# Side-chain requirements of a minibinder against General stress protein 26

A surface that mixes nonpolar side chains, charged groups and exposed backbone poses a problem of chemical matching: a binder must cover it without burying polar groups that find no partner. General stress protein 26 from Actinomycetes presents such a surface, approached here with a helical minibinder of 72 residues.

The target sequence, possibly one domain of the protein: MTTAPHEQTPTHDHAPAADDGPTREEALAKVRELLGDHHLAMLTTLDASGALVSRPMGVQDAGFDGDLWFFTTTGSHKVAEIRAGSPANASFAGSSSWLSLSGTAEVLQDRARIEELWNPVAAAWFPDGPSTPELCLVRLRAESAEYWDSPGGRVATVLSLVKSTVTGQAYDGGENATVDL

The starting binder: MTRRDIREVIFQYLAMFDDINRDRLLRQLRYIERNMPPEDLGGIEALIAEVENSDDPDAMYEALRNYYRSLR

Folding the sequences together gives this model.
Amino acid sequence: MTTAPHEQTPTHDHAPAADDGPTREEALAKVRELLGDHHLAMLTTLDASGALVSRPMGVQDAGFDGDLWFFTTTGSHKVAEIRAGSPANASFAGSSSWLSLSGTAEVLQDRARIEELWNPVAAAWFPDGPSTPELCLVRLRAESAEYWDSPGGRVATVLSLVKSTVTGQAYDGGENATVDL
Amino acid sequence: MTRRDIREVIFQYLAMFDDINRDRLLRQLRYIERNMPPEDLGGIEALIAEVENSDDPDAMYEALRNYYRSLR
């Protein structure tokens, strides 16, 4: 008979004294610290066939508040995928830190936000300026972060960036925490 | 515009290459050329000529990647 192995380990609540990890503000501050080391992300989406596809994207400096911003064009494959409902991930690899942000994405042509984010790299991309008709922003609303960075070594830590009513998993396969954004 | 800014721009062009046609790429490369010191143009004129003279997207991609690597 091939049924009913006892391989569930549902217990995530290990000790009542724990604060369940960092506050949202602490998690955001940690992500800001990690982003300060990274200017380029691999942005991953699902294509029409259901395959994961990734490309490097420049992260725009907006002071991380849970969102990442990328300039792109309305005709791009990634924009079509996001408009079709693809989730998104942005991953960053540095010399001593790694960060993975997962969440939902949307496409915006908000003139005020485009002007706010405008910079010399964007100007080279779009020499006709911030009013370029095909110019748009991708907003990644980060819902969770996983990172590898700790004092004295490289340690995996997962932060949940979603406002939490969810019990944590008591995994000790690395120093991981989930961060709600 | 700095050499690091240009290297970053070229890297981003490689990432978005499926969005880019020849005429748009040429406008972008000429913008870079106008905004660099002349002594830092390092092969950009050859890249522009390759893009102008080719209808092959793979050749344009390769030229762009080679230029990117030359900016180290």
């Amino acid at each position: 008979m091939t049924t009913a192995p006892h391989e569930q380990t549902p217990t995530h609540d290990h000790a009542p004294a724990a604060d369940d990890g960092p506050t949202r503000e602490e998690a955001l501050a940690k992500v800001r610290e990690l982003l300060g080391d990274h200017h380029l992300a691999m942005l991953t989406t699902l294509d029409a066939s259901g395959a994961l596809v990734s490309r490097p994207m420049g992260v725009q400096d907006a002071g991380f508040d849970g969102d990442l911003w990328f300039f792109t064009t309305t005709g791009s494959h990634k924009v079509a995928e996001i408009r079709a409902g693809s989730p998104a991930n942005a991953s960053f690899a540095g010399s001593s830190s790694w960060l993975s942000l997962s969440g939902t994405a949307e496409v915006l042509q908000d003139r005020a936000r485009i002007e706010e984010l405008w910079n010399p790299v964007a100007a080279a991309w779009f020499p006709d300026g911030p009013s370029t008709p095909e110019l748009c922003l991708v907003r990644l609303r980060a819902e969770s972060a996983e990172y590898w960075d700790s004092p004295g070594g490289r340690v995996a830590t997962v932060l949940s960036l979603v406002k939490s009513t969810v019990t944590g998993q008591a995994y000790d396969g690395g120093e991981n925490a989930t961060v709600d954004l | 515009m700095t050499r690091r800014d240009i290297r970053e721009v070229i890297f981003q062009y490689l990432a978005m290459f499926d969005d880019i046609n020849r005429d748009r790429l040429l406008r972008q490369l000429r913008y870079i050329e106008r905004n660099m010191p002349p002594e830092d143009l390092g092969g950009i004129e050859a890249l522009i000529a390759e893009v102008e003279n080719s209808d092959d997207p793979d050749a344009m991609y390769e030229a762009l990647r080679n230029y990117y690597r030359s900016l180290r």

All structures and effects are computed, and none is measured by experiment. Each mutant is compared with the working design, the best sequence up to that point. Mutations always refer to the binder.

## 1. A15->I/M16->N

The mutant A15->I/M16->N is less likely to bind, by the model. It adds a branched side chain to helix 1 and replaces the adjacent methionine with a short amide. Neither it nor the starting design docks reliably, so no contact explains the difference.

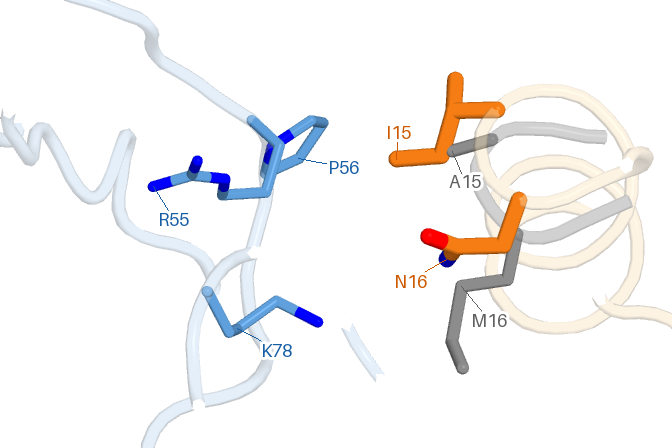
A15->I/M16->N near target R55, P56 and K78, with old side chains gray, new ones orange and target residues blue. Here and below, any dashes link polar atoms that lie close in one sampled model; the description keeps to bonds found in a majority of the models.

## 2. Q12->K

Q12->K underperforms in silico. A neutral amide on helix 1 becomes a cation that can donate hydrogen bonds but not accept them. The binder's placement remains uncertain.

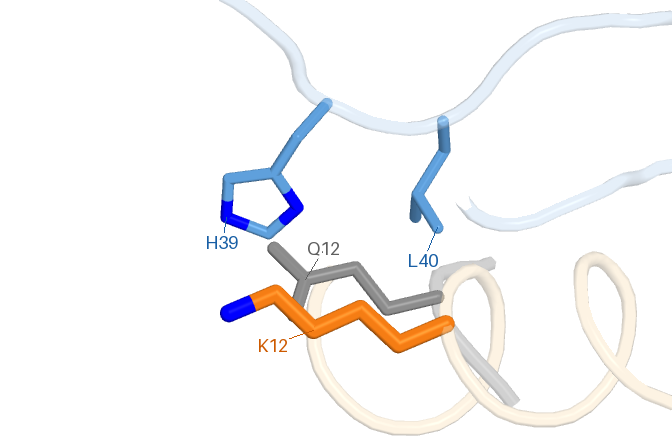
Q12->K near target H39 and L40, with the old binder superposed on the new pose.

## 3. M16->R

The mutation M16->R is computed to be unfavorable. Arginine preserves methionine's reach but is costly to bury. Without a dependable complex, that explanation is conjecture.

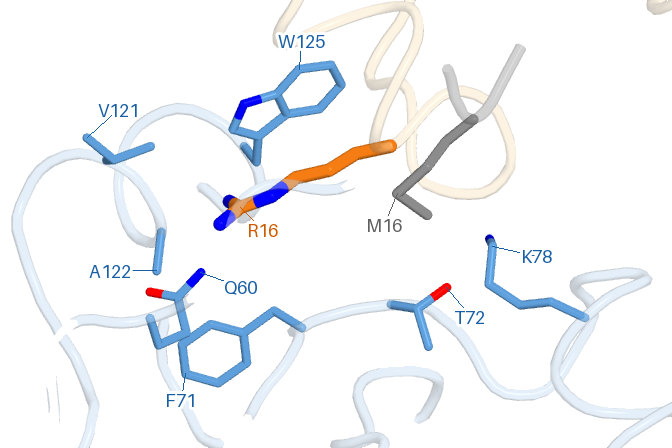
M16->R amid target Q60, F71, K78, V121 and W125.

## 4. A15->K/I32->E

Together, A15->K/I32->E make binding less likely in the model. Charges replace nonpolar side chains on helices 1 and 2, and no defined interface emerges to show which change matters.

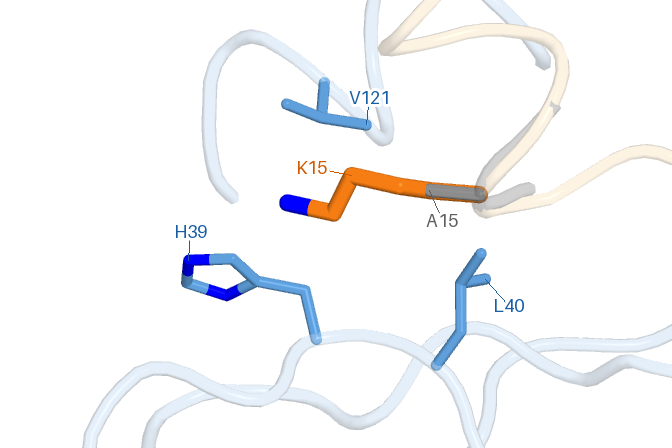
A15->K near target H39, L40 and V121, with the old binder superposed on the new pose.

## 5. D18->I

D18->I is predicted to bind more weakly. It exchanges a carboxylate on helix 1 for hydrocarbon, but the docking is too uncertain to assign either residue a partner.

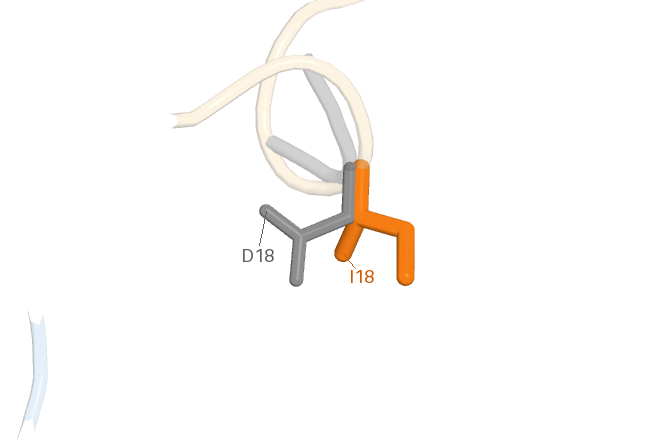
D18->I, with no target residue close enough to be drawn.

## 6. R24->K/Y31->N

The pair R24->K/Y31->N underperforms in silico. Helix 2 keeps its positive charge and loses an aromatic ring, and the complex stays unresolved.

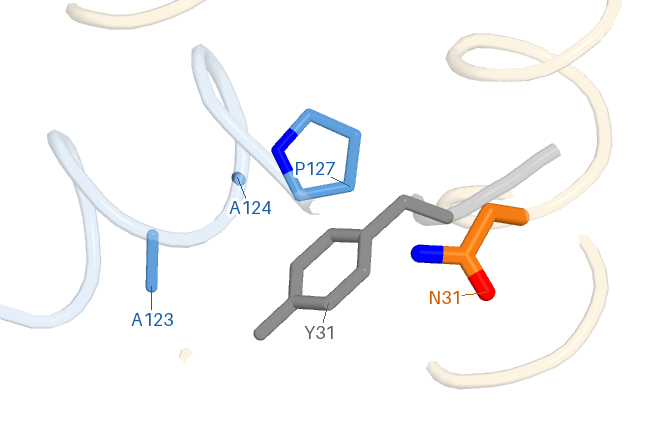
Y31->N near target A123, A124 and P127.

## 7. M16->Y/R27->D

M16->Y/R27->D is computed to be unfavorable. It adds a ring to helix 1 and reverses a charge on helix 2. No trustworthy contacts explain the decline, and the starting sequence remains the working design.

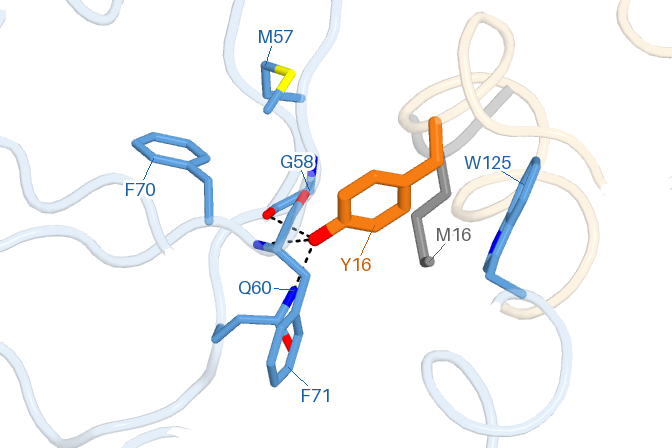
M16->Y among target M57, G58, F70, F71 and W125, with the old binder superposed on the new pose.

## 8. E8->I

E8->I is far more likely to bind, by the model. The binder now adopts a well-defined position, with I8 of helix 1 resting against target H39 and V121. A glutamate there would presumably have to shed water beside a valine that cannot compensate its charge, whereas isoleucine gains from burial. This mutant becomes the working design.

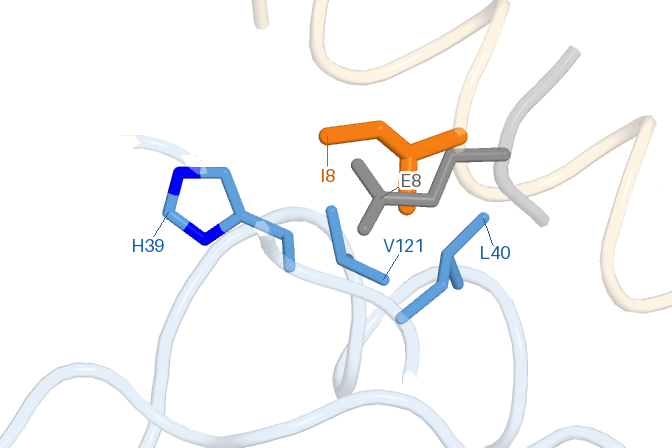
E8->I beside target H39, L40 and V121.

## 9. Y13->F/Q28->R

The mutant Y13->F/Q28->R is predicted to bind more tightly. On helix 1, F13 retains tyrosine's contact with target W125 but gives up its hydrogen bond to the A124 backbone. On helix 2, R28 preserves glutamine's hydrogen bond to the W125 backbone and its contact with P127, and also lies against W125. Elsewhere, the salt bridge from binder R4 to target D37 disappears.

Fuller coverage of the tryptophan may outweigh the lost polar interactions, although neither mutation is isolated. Both are carried forward.

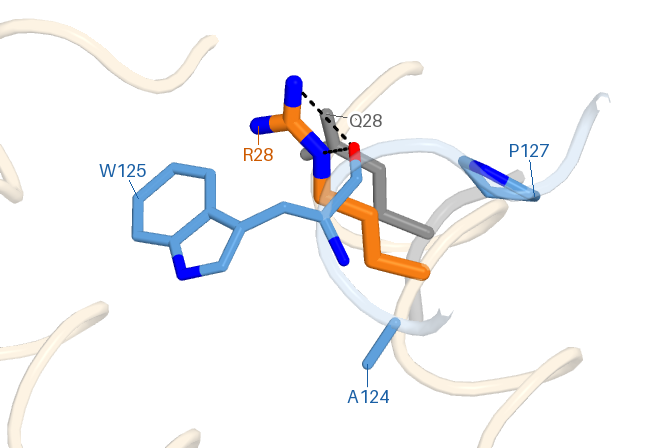
Q28->R beside target A124, W125 and P127.

## 10. F11->K/R72->Q

F11->K/R72->Q outperforms the working design in silico. K11 on helix 1 touches target L40 as phenylalanine did, probably through its methylene groups, while the C-terminal residue has no persistent target contact in either form. Binder R4 regains its salt bridge to D37, and binder A15 now meets L40.

Position 11 thus seems not to need a ring, though the gain belongs to the pair. Both mutations enter the working design.

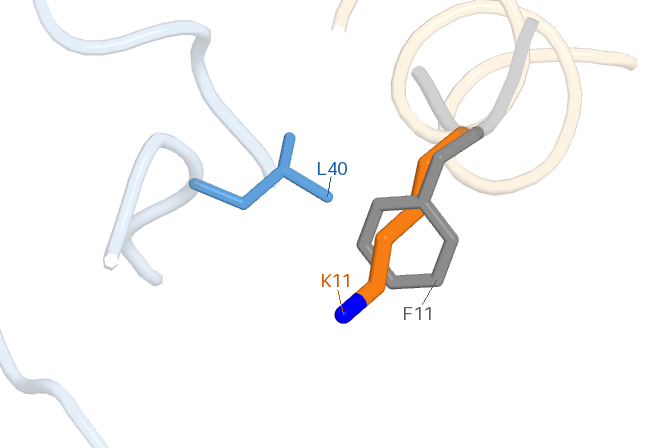
F11->K beside target L40.

## 11. R27->K/L47->A

R27->K/L47->A is computed to make essentially no difference. K27 on helix 2 maintains arginine's salt bridge to target D128 and adds contact with P127, suggesting that either cation serves. Position 47, on helix 3, has no lasting contact with the target before or after. Neither mutation is retained.

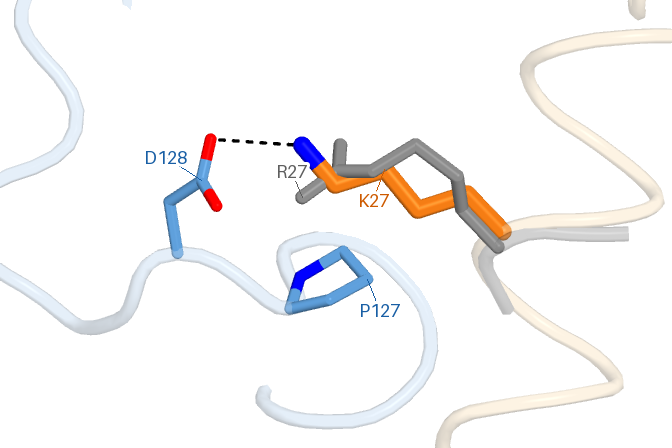
R27->K beside target P127 and D128.

## 12. Y31->L

Y31->L is predicted to bind much more weakly. The tyrosine on helix 2 spans target A123, A124 and P127, whereas leucine reaches only P127. Binder M1 also loses A124. Hydrophobicity alone appears insufficient here: these small target residues probably offer a shallow surface that a flat ring covers better than a branched chain. Y31 stays.

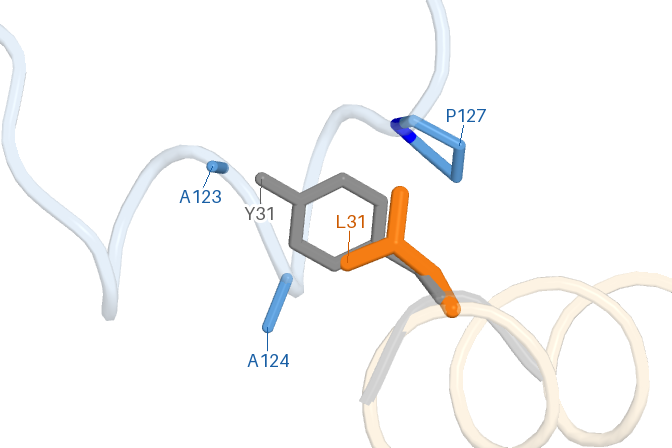
Y31->L beside target A123, A124 and P127.

## 13. V9->A/I20->L

V9->A/I20->L performs about as well as the working design in silico. A9 on helix 1 only grazes target V121 and A124, which valine covered, and L20 in the following loop largely withdraws from W125. Binder F13 gains contact with A124, while M1 loses A124 and R28 loses P127. The contacts alone would suggest a decline, so these packing details may be dispensable. The working design is unchanged.

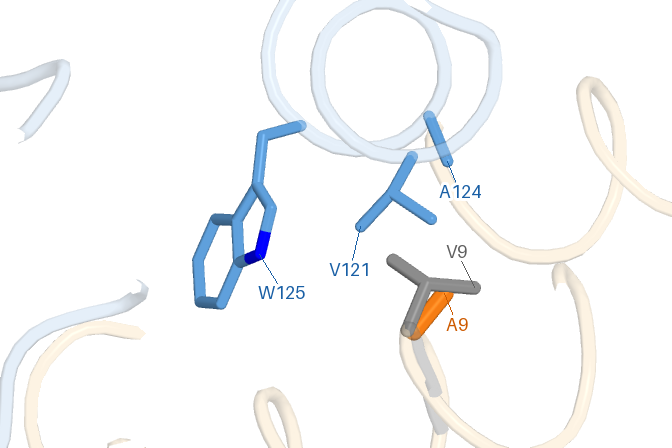
V9->A near target V121, A124 and W125.

## 14. F13->T/M16->F

F13->T/M16->F, which moves a ring along helix 1, is computed to be unfavorable. T13 scarcely reaches target W125. F16 keeps methionine's contacts with P56, M57 and W125 and adds L40, and binder D5 meets V121. However, binder I20 loses W125, R28 loses its hydrogen bond to that residue's backbone, and M1 loses A124.

A looser enclosure of W125 is a plausible cause, but the small threonine and the rigid phenylalanine cannot be judged separately. Both are discarded.

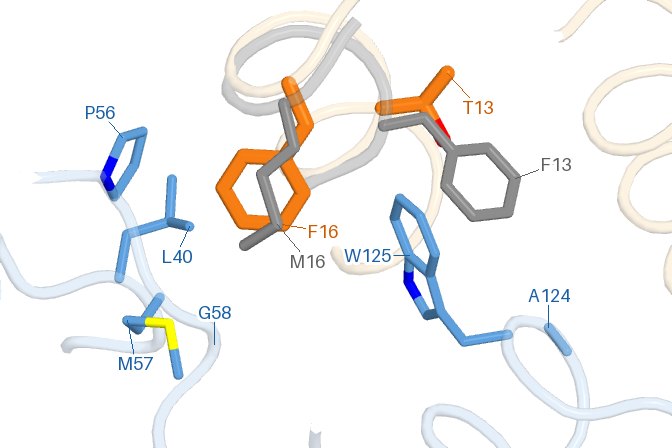
F13->T/M16->F near target L40, P56, M57, A124 and W125.

## 15. I8->M/R27->E

With I8->M/R27->E, predicted binding is weaker. M8 contacts target H39 and V121, as isoleucine does. E27 touches P127, but replaces the salt bridge to D128 with a close approach of two negative charges. Binder Q12 also loses its hydrogen bond to the H39 backbone, and A15 leaves L40.

Repulsion is a likely contributor, though methionine may also unsettle helix 1. The mutant is not adopted.

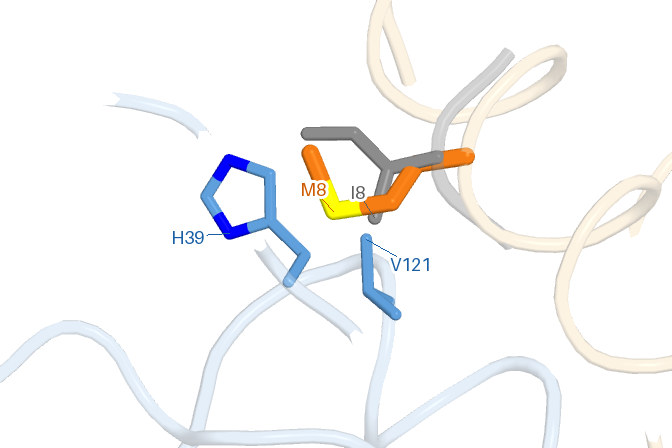
I8->M beside target H39 and V121.

## 16. Y31->W/I32->R

The mutant Y31->W/I32->R is far less likely to bind, by the model. In the working design, Y31 covers target A123, A124 and P127, and I32 adjoins A124. After the change, the binder has no reliable placement. The larger indole may not fit, or arginine may bring charge onto a nonpolar patch; this pair cannot distinguish the two.

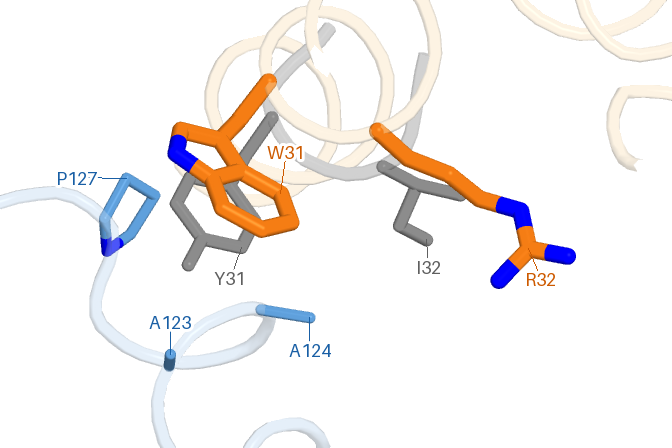
Y31->W/I32->R superposed on the earlier design's pose, near target A123, A124 and P127.

## What the target asks of a binder

The best design overall is mutant 10, carrying E8->I/F11->K/Y13->F/Q28->R/R72->Q. It has a confidently modelled interface and far outperforms the start in silico.

Its sequence: MTRRDIRIVIKQFLAMFDDINRDRLLRRLRYIERNMPPEDLGGIEALIAEVENSDDPDAMYEALRNYYRSLQ

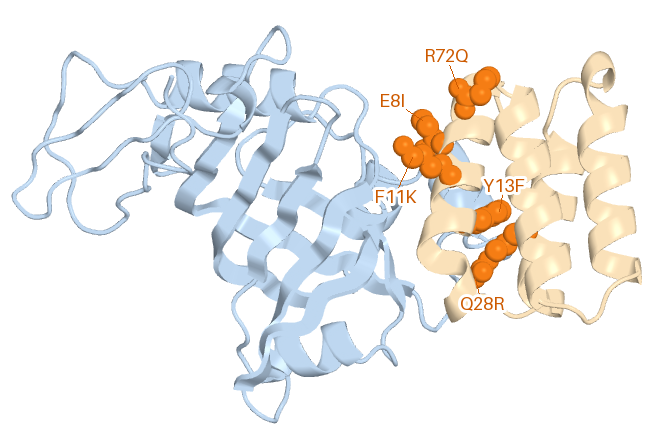
The final complex, with the target pale blue, the binder pale orange and side chains that differ from the start as orange spheres.

The predictions most clearly favor a nonpolar residue at binder position 8, with isoleucine against target H39 and V121, and tyrosine at position 31 across A123, A124 and P127, supported by I32 at A124.

They also favor surrounding target W125. Binder F13 supplies a ring, M16 a flexible nonpolar chain that extends to P56 and M57, and R28 both packing and a backbone hydrogen bond. The amide of binder Q12 hydrogen-bonds to W125 and the H39 backbone. Near the edges, cations at binder positions 4 and 27 complement target D37 and D128, while lysine at 11 and a shorter side chain at 9 appear tolerated.

The predictions argue against glutamate at position 8 and leucine at 31. On the less direct evidence of paired mutations, they also disfavor an acid facing D128, a small residue at 13, and added bulk or charge at 31 and 32.